Mutating a minibinder against a Bacillus FtsK gamma domain-containing protein

The target was an FtsK gamma domain-containing protein from the Bacillus cereus group.

Target sequence: MGDEFNDVRKINEDMNRLYKFAKQEVIEQQVASVSFLQRKFWIGYIMAYEMMGKIKRTIEETLSEMVQ

Starting binder sequence: MSLFQLFMKLSKKYGILTVADLKEVKKEEGAAEAFKYVAKQAKNMVAKISTNDNAEKKDLKEALKLYKIFKKIEKNKSKEELAKIFEKGLKEL

Co-folded model of the target and the binder:
């Protein structure tokens, strides 16, 4: 029971690190390609597409907050 | 329902990967590496389901079980055995 919660927590920590690296790479490399994320992070097209969308929204929100 | 069929059923439901993704990784990396890819995507599936407020609770338990099974196979089987398991699983899809 507690072992399952701990397993899920660790998995989510790993996923959050993946998102941080992916966002950093998109910003630093100036790459908005779904296939780049697929190859770099070894994920499927659907996940890479959704990840890129999330990264783009996060960047847009950050820029909007800075202008306000 | 086979291990791979269940994995792909949940994968389709929660938007993880497609059969085309599996075939591409097999072509590029070989069947043993494609199995390791499946184990990695099962981990990603657990994360995606666990953070989805609309996910069925039974699906999280099943995804976690799948991930642990794939990891156990990966740990305990040779490269040749992993390739055979992946090829059999792919044929079942």
């Amino acid at each position: 029971m507690g072992d399952e919660f701990n397993d899920v927590r660790k998995i989510n920590e790993d996923m959050n690190r993946l998102y941080k690296f992916a966002k950093q790479e998109v910003i630093e490399q100036q790459v908005a390609s779904v296939s780049f994320l697929q190859r770099k992070f070894w994920i499927g097209y659907i996940m890479a597409y959704e990840m890129m969308g999330k990264i783009k929204r996060t960047i847009e929100e950050t820029l909007s907050e800075m202008v306000q | 329902m086979s291990l791979f069929q269940l994995f792909m059923k949940l994968s389709k439901k929660y938007g993880i990967l497609t059969v085309a993704d599996l075939k591409e990784v097999k072509k590029e990396e070989g069947a043993a590496e494609a199995f390791k890819y499946v184990a990695k995507q099962a981990k990603n599936m657990v994360a995606k389901i666990s953070t989805n407020d609309n996910a069925e609770k039974k699906d999280l338990k099943e995804a976690l079980k799948l991930y642990k099974i794939f990891k156990k196979i990966e740990k305990n089987k040779s490269k040749e055995e992993l390739a055979k398991i992946f090829e059999k699983g792919l044929k079942e899809l």

Every structure and outcome here reflects a computed view of the interface, and none was measured at the bench.

Round 1 changed the binder's Tyr37 to Ala and Val46 to Tyr. Tyr37 had rested against the target's Trp42 and Ile43 and hydrogen-bonded to its Gly44 backbone; Val46 had touched target Ile11. The variant showed poorer predicted binding. It could not be placed reliably on the target, so neither mutation could be singled out.

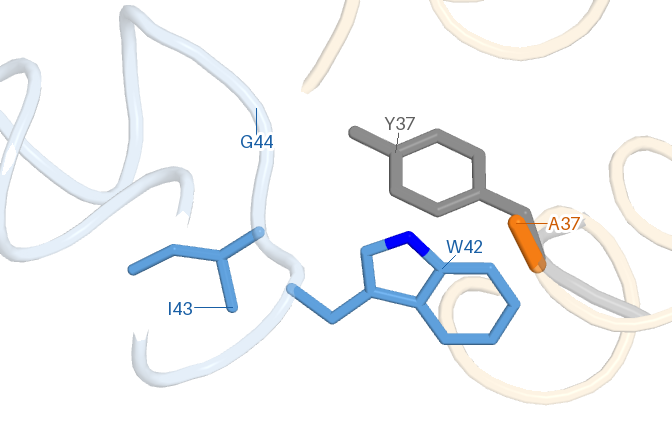
Tyr37 to Ala, overlaid on the earlier pose by target Trp42, Ile43 and Gly44, with the old side chain gray, the new orange and target residues blue. Dashes in these pictures mark polar contacts in a single prediction; the text follows the consensus of the predictions, so the two can differ.

Round 2 changed Leu17 to Thr and Ala47 to Leu. Leu17, in a loop, had grazed target Gly44, while Ala47, in helix 3, had lain against target Met15. The binder bearing both was predicted to engage the target less tightly than the running best. No dependable pose emerged; leucine may have crowded a space suited to alanine.

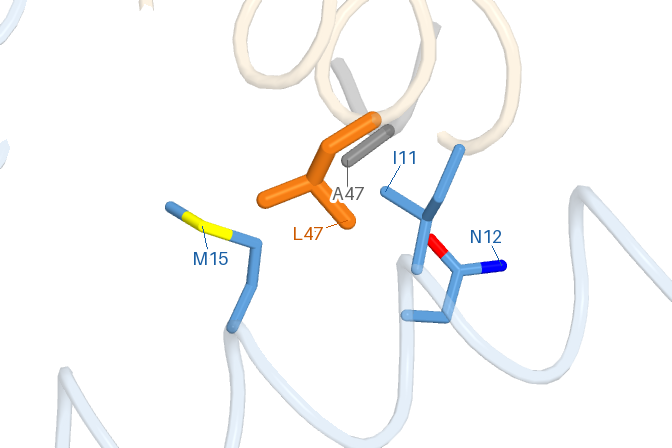
Ala47 to Leu, near target Ile11, Asn12 and Met15.

Round 3 changed Tyr37 to Asn, beside target Trp42 and Ile43, and Thr51 to Arg, where threonine had brushed target Asn12. In the prediction, the pair rendered the binder less sticky. Its placement was uncertain, as in round 1, possibly because both variants lacked the aromatic ring at 37.

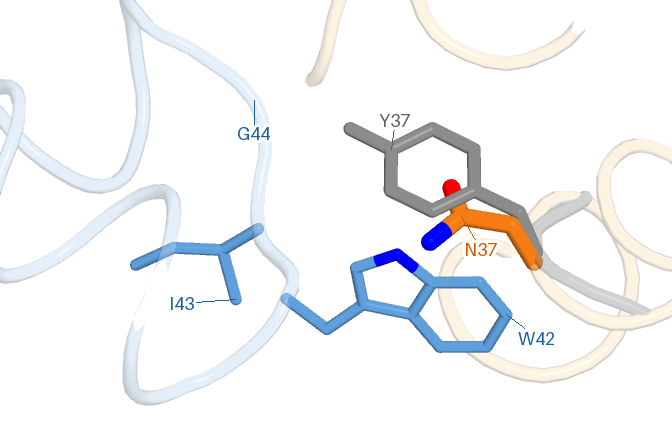
Tyr37 to Asn, overlaid on the earlier pose by target Trp42, Ile43 and Gly44.

Round 4 changed Leu17 to Tyr, near target Gly44, and Lys68 to Leu, where lysine had formed a salt bridge from helix 4 to target Asp7. This variant was a weaker predicted binder than the running best. No reliable pose was found, though leucine's inability to pair with aspartate was a plausible cost.

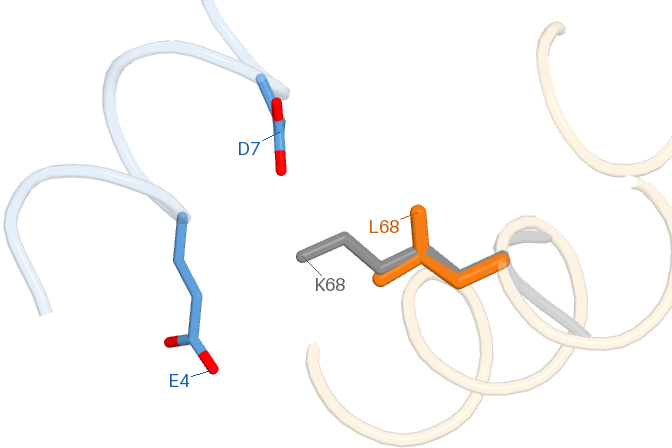
Lys68 to Leu, overlaid on the earlier pose by target Glu4 and Asp7.

Round 5 changed Leu17 to Val, near target Gly44, and Lys84 to Glu, which had no steady target contact. The mutations largely spared predicted affinity, and the starting design remained the running best. Valine still grazed target Gly44, suggesting an adequate hydrophobic substitute, although binder Tyr37 lost contact with target Ile43.

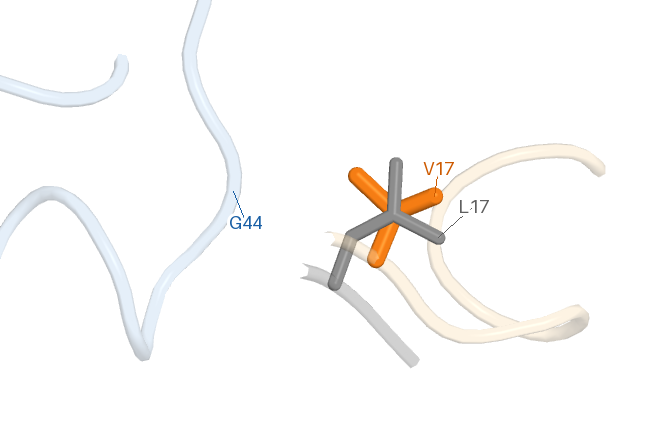
Leu17 to Val, near target Gly44.

Round 6 changed Gln41 to Asn and Asn44 to Ile, both in helix 3. Gln41 had hydrogen-bonded to the target's Trp42 backbone, and Asn44 had touched its Met15 and Met47. By the model's reckoning, the variant was a far stronger binder, and it became the running best. Asn41 kept the bond with a shorter side chain, while Ile44 reached target Ile43 as well as both methionines, plausibly suiting that greasy patch. Binder Lys40 gained a hydrogen bond to the target's Phe41 backbone, and binder Lys48 settled against target Met47. Either mutation could have been responsible.

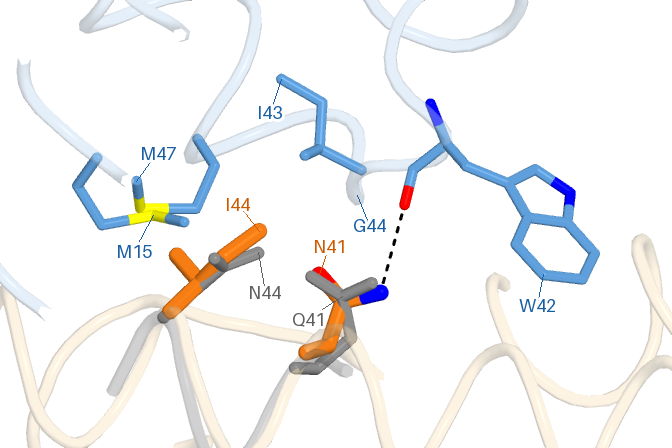
Asn44 to Ile and Gln41 to Asn, near target Met15, Trp42, Ile43 and Met47.

Round 7 changed Lys36 to Met, against target Trp42, and Leu93 to Val, at the binder's end with no steady contact. The variant showed better predicted binding, and both mutations were kept. Met36 still lay on the tryptophan and Val93 remained unengaged. An uncharged side chain may have suited the ring better, but it was not tested alone.

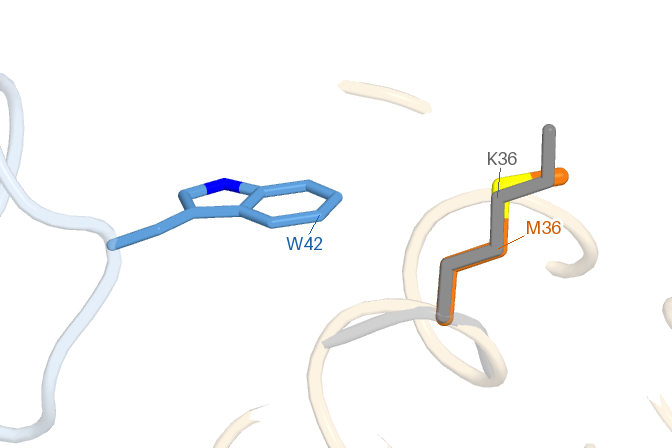
Lys36 to Met, near target Trp42.

Round 8 changed Glu24 to Arg and Glu80 to Lys; neither glutamate had steadily touched the target. The binder bearing them was expected to engage about as tightly as the running best, and was set aside. Binder Glu29 gained packing and a hydrogen bond with target Trp42, perhaps offset by Arg24 approaching the like-charged target Arg39.

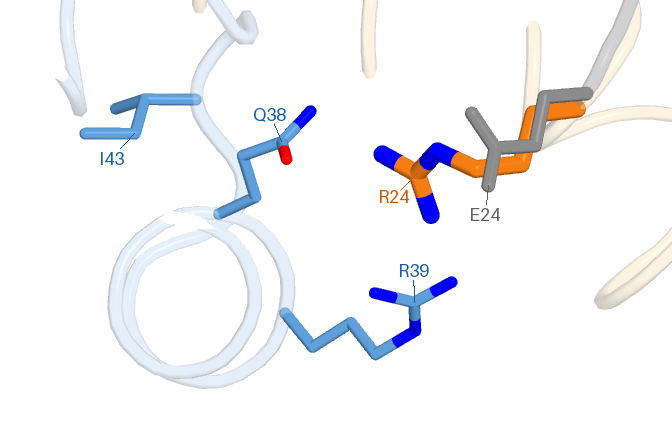
Glu24 to Arg, near target Gln38, Arg39 and Ile43.

Round 9 changed Val19 to Lys in helix 2 and Glu80 to Lys in helix 5, both without lasting target contacts. As modelled, they left the binder about as sticky as before and were not kept. Neither lysine found a partner, which probably explained the indifference.

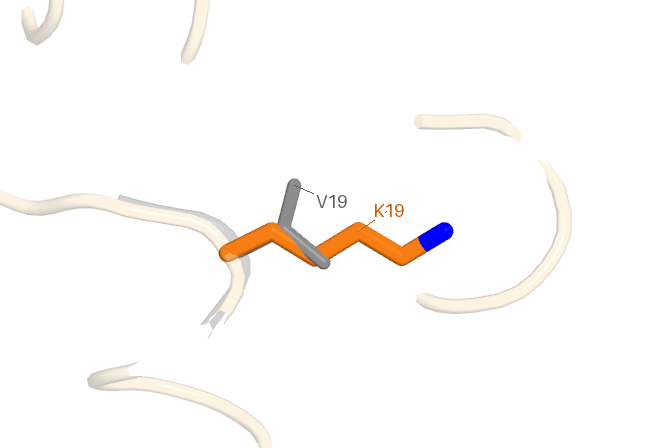
Val19 to Lys, with no target residue close enough to draw.

Round 10 changed Asp21 to Gly and Glu29 to Arg in helix 2. Asp21 had touched the target's Gly44 and hydrogen-bonded to its Tyr45 backbone; Glu29 had skimmed its Trp42. This variant was a far weaker predicted binder than the running best. Arg29 still skimmed the ring, but Gly21 lost both contacts and may also have loosened the helix.

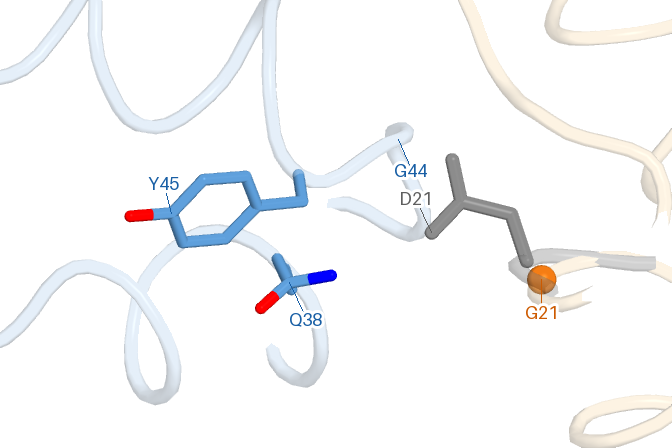
Asp21 to Gly, near target Gln38, Gly44 and Tyr45.

Round 11 changed Tyr37 to Phe, against target Trp42 and Ile43, and Lys48 to Tyr, where lysine had touched target Met47 and paired with target Glu50. The mutations severely compromised computed affinity. Phe37 retained the ring contacts, but Tyr48 lost the salt bridge and hardly reached target Met47, which binder Ile44 also released. This pointed toward position 48, without excluding a role for the hydroxyl of Tyr37.

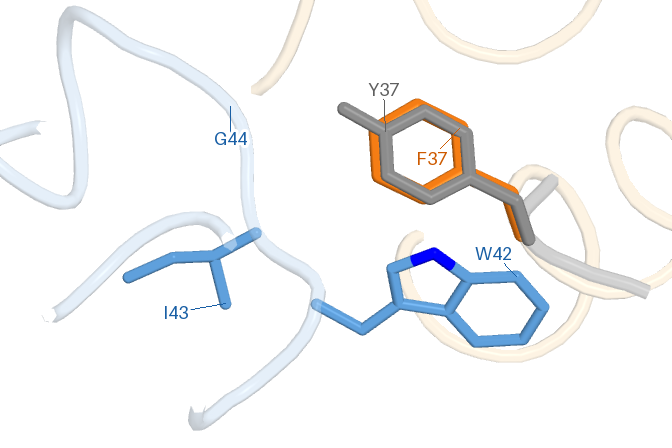
Tyr37 to Phe, near target Trp42, Ile43 and Gly44.

Round 12 changed Leu17 to Val, near target Gly44, and Ile44 to Asn, where isoleucine had touched target Met15, Ile43 and Met47. By the model's reckoning, the variant was about as good as the running best, which stayed. Asn44 kept only the methionines, and binder Asp21 and Lys40 lost their bonds to the target backbone. The contacts did not explain this tolerance, which hinted that Asn41 had mattered more in round 6.

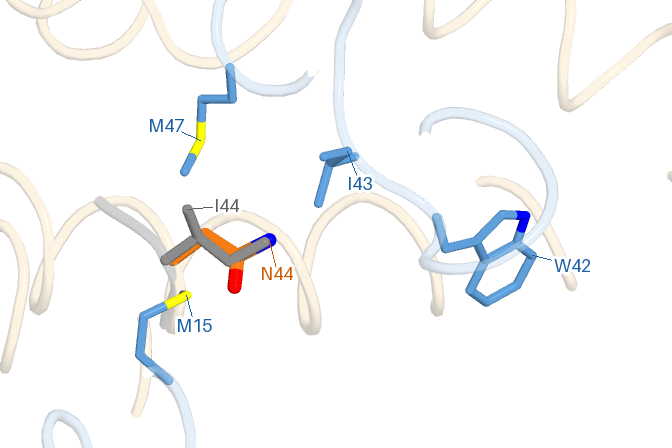
Ile44 to Asn, near target Met15, Trp42, Ile43 and Met47.

Round 13 changed Leu3 to Asn in helix 1 and Glu24 to Arg in helix 2, neither previously in steady contact. The variant showed better predicted binding and became the running best. Asn3 stayed unengaged, and Arg24 again approached target Arg39. Binder Glu29 engaged target Trp42 as in round 8, and binder Asp21 gained a hydrogen bond to target Gln38. That bond may have helped, but Arg24 had brought no gain alongside Lys80, so the credit remained unclear.

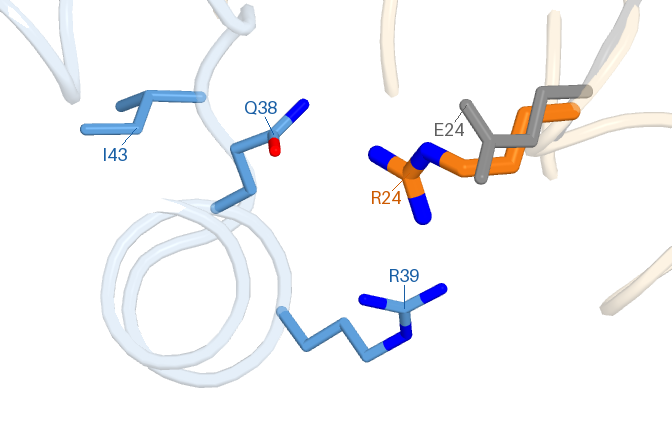
Glu24 to Arg, near target Gln38, Arg39 and Ile43.

Round 14 changed Ala47 to Trp, against target Met15, and Thr51 to Gln, at the edge of target Asn12. The binder bearing both was predicted to engage less tightly than the running best. Gln51 remained marginal, while Trp47 spread across target Asn12, Met15 and Met47. Its bulk may have cost more than the added contacts offered.

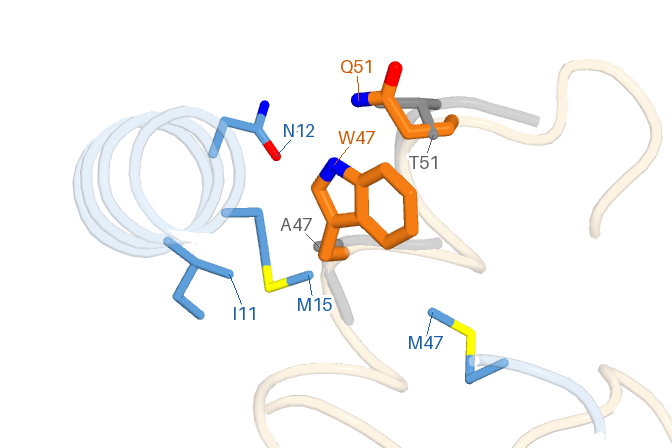
Ala47 to Trp and Thr51 to Gln, near target Ile11, Asn12, Met15 and Met47.

Round 15 changed Ala47 to Leu, against target Met15, and Leu64 to Glu, against target Glu4. The pair rendered the modelled binder far less sticky. Leu47 touched target Phe5, Ile11 and Met15, Glu64 only grazed that Phe5, and binder Lys43 lost target Ile11 and its salt bridge to target Asp14. Leucine may have displaced helix 3, and glutamate probably suited the acidic surroundings poorly.

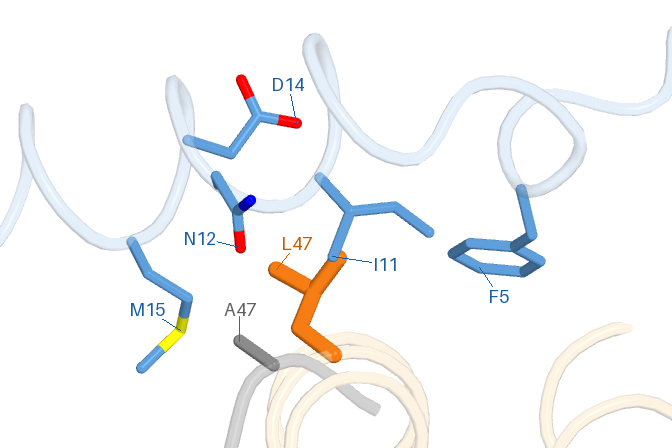
Ala47 to Leu, near target Phe5, Ile11, Asp14 and Met15.

Round 16 changed Glu28 to Gly, where glutamate had formed a salt bridge with target Arg39, and Ala47 to Gln, against target Met15. This variant was a far weaker predicted binder than the running best. Gln47 touched target Asn12 and Met15, but the bridge vanished, as did hydrogen bonds to target Gln38 and Phe41. Lost charge pairing and crowding were both plausible causes.

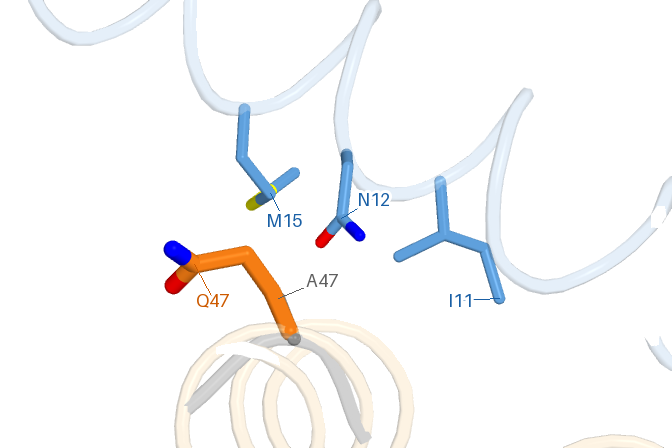
Ala47 to Gln, near target Ile11, Asn12 and Met15.

Round 17 changed Glu28 to Ser and Asn41 to Gln, which had bonded to target Arg39 and the target's Trp42 backbone, respectively. The mutations sharply compromised predicted affinity. Gln41 kept its hydrogen bond, but Ser28 had no partner and binder Glu29 lost its hold on target Trp42. Both the missing bridge and the longer amide may have hurt.

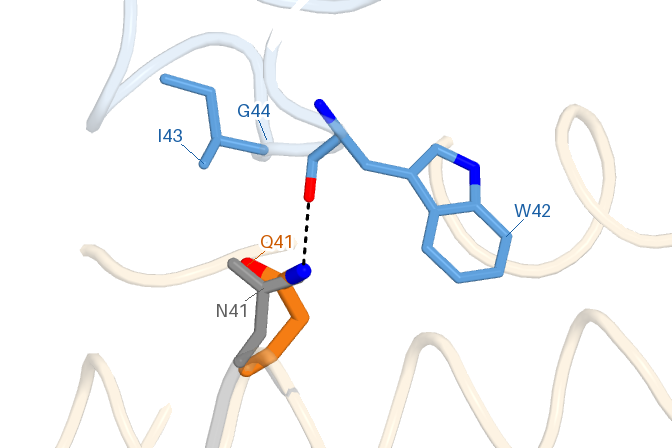
Asn41 to Gln, near target Trp42, Ile43 and Gly44.

Round 18 changed Ala47 to Ser, against target Met15, and Leu64 to Trp, against target Glu4. By the model's reckoning, the variant was a far weaker binder than the running best. Ser47 added a hydrogen bond to target Asn12, and Trp64 lay on target Asp7, Val8 and Ile11. These contacts did not explain the drop, though polarity at 47 or bulk at 64 might have.

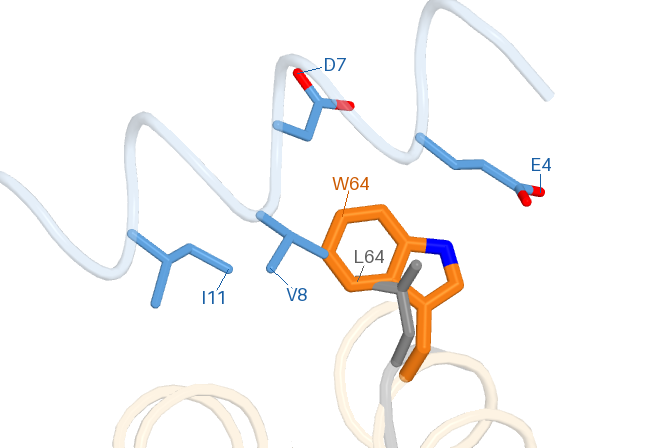
Leu64 to Trp, near target Glu4, Asp7, Val8 and Ile11.

Round 19 changed Glu28 to Gln, at the bridge to target Arg39, and Leu64 to Ile, against target Glu4. The variant showed poorer predicted binding. Ile64 shifted to target Val8, Gln28 made no steady contact, and binder Glu29 again lost its hold on target Trp42. Since glutamine resembles glutamate in size, the missing charge was a likely contributor.

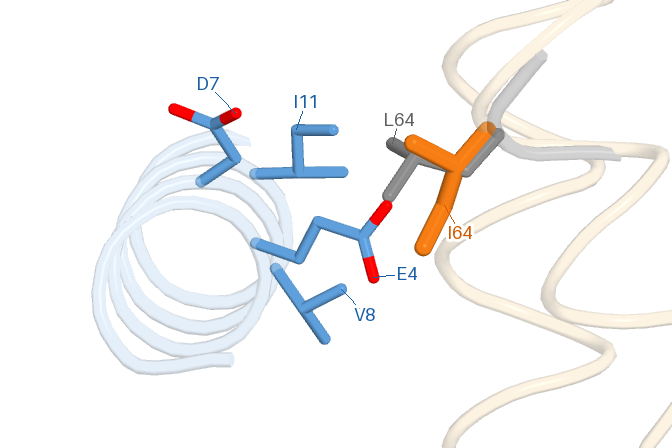
Leu64 to Ile, near target Glu4, Asp7, Val8 and Ile11.

The overall best came from round 13 and carried Leu3 to Asn, Glu24 to Arg, Lys36 to Met, Gln41 to Asn, Asn44 to Ile and Leu93 to Val. It was predicted to bind far better than the start, with a confidently modelled interface.

Final binder sequence: MSNFQLFMKLSKKYGILTVADLKRVKKEEGAAEAFMYVAKNAKIMVAKISTNDNAEKKDLKEALKLYKIFKKIEKNKSKEELAKIFEKGLKEV

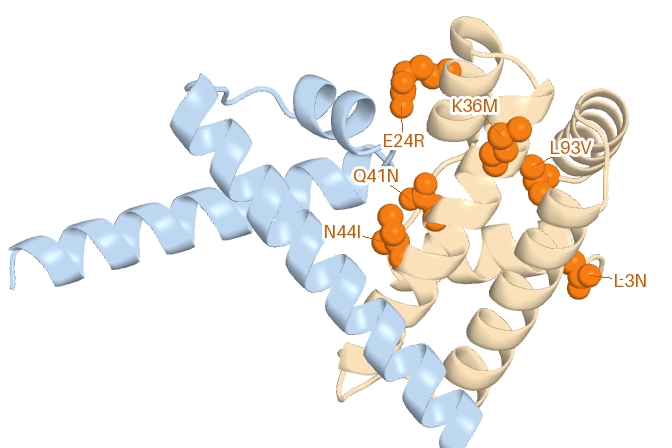
The final complex, with the target pale blue, the binder pale orange and the mutated side chains as orange spheres.

The predictions favored a binder whose helix 3 gripped the target's Trp42 to Gly44 loop, with tyrosine at 37, lysine at 40 and probably methionine at 36 and a short amide at 41. Against the target's hydrophobic Ile11, Met15 and Met47, the best binder placed Val46, Tyr67, a small Ala47 and Ile44, though asparagine was tolerated at 44. Around these, the predictions favored hydrogen bonding from binder Asp21 and complementary charges, with binder Glu28, Lys43, Lys48 and Lys68 meeting target Arg39, Asp14, Glu50 and Asp7, respectively. They disfavored larger or polar residues at binder position 47, replacing Asp21, Tyr37 or Leu64, and removing salt bridges, although each of these lessons rested on paired mutations.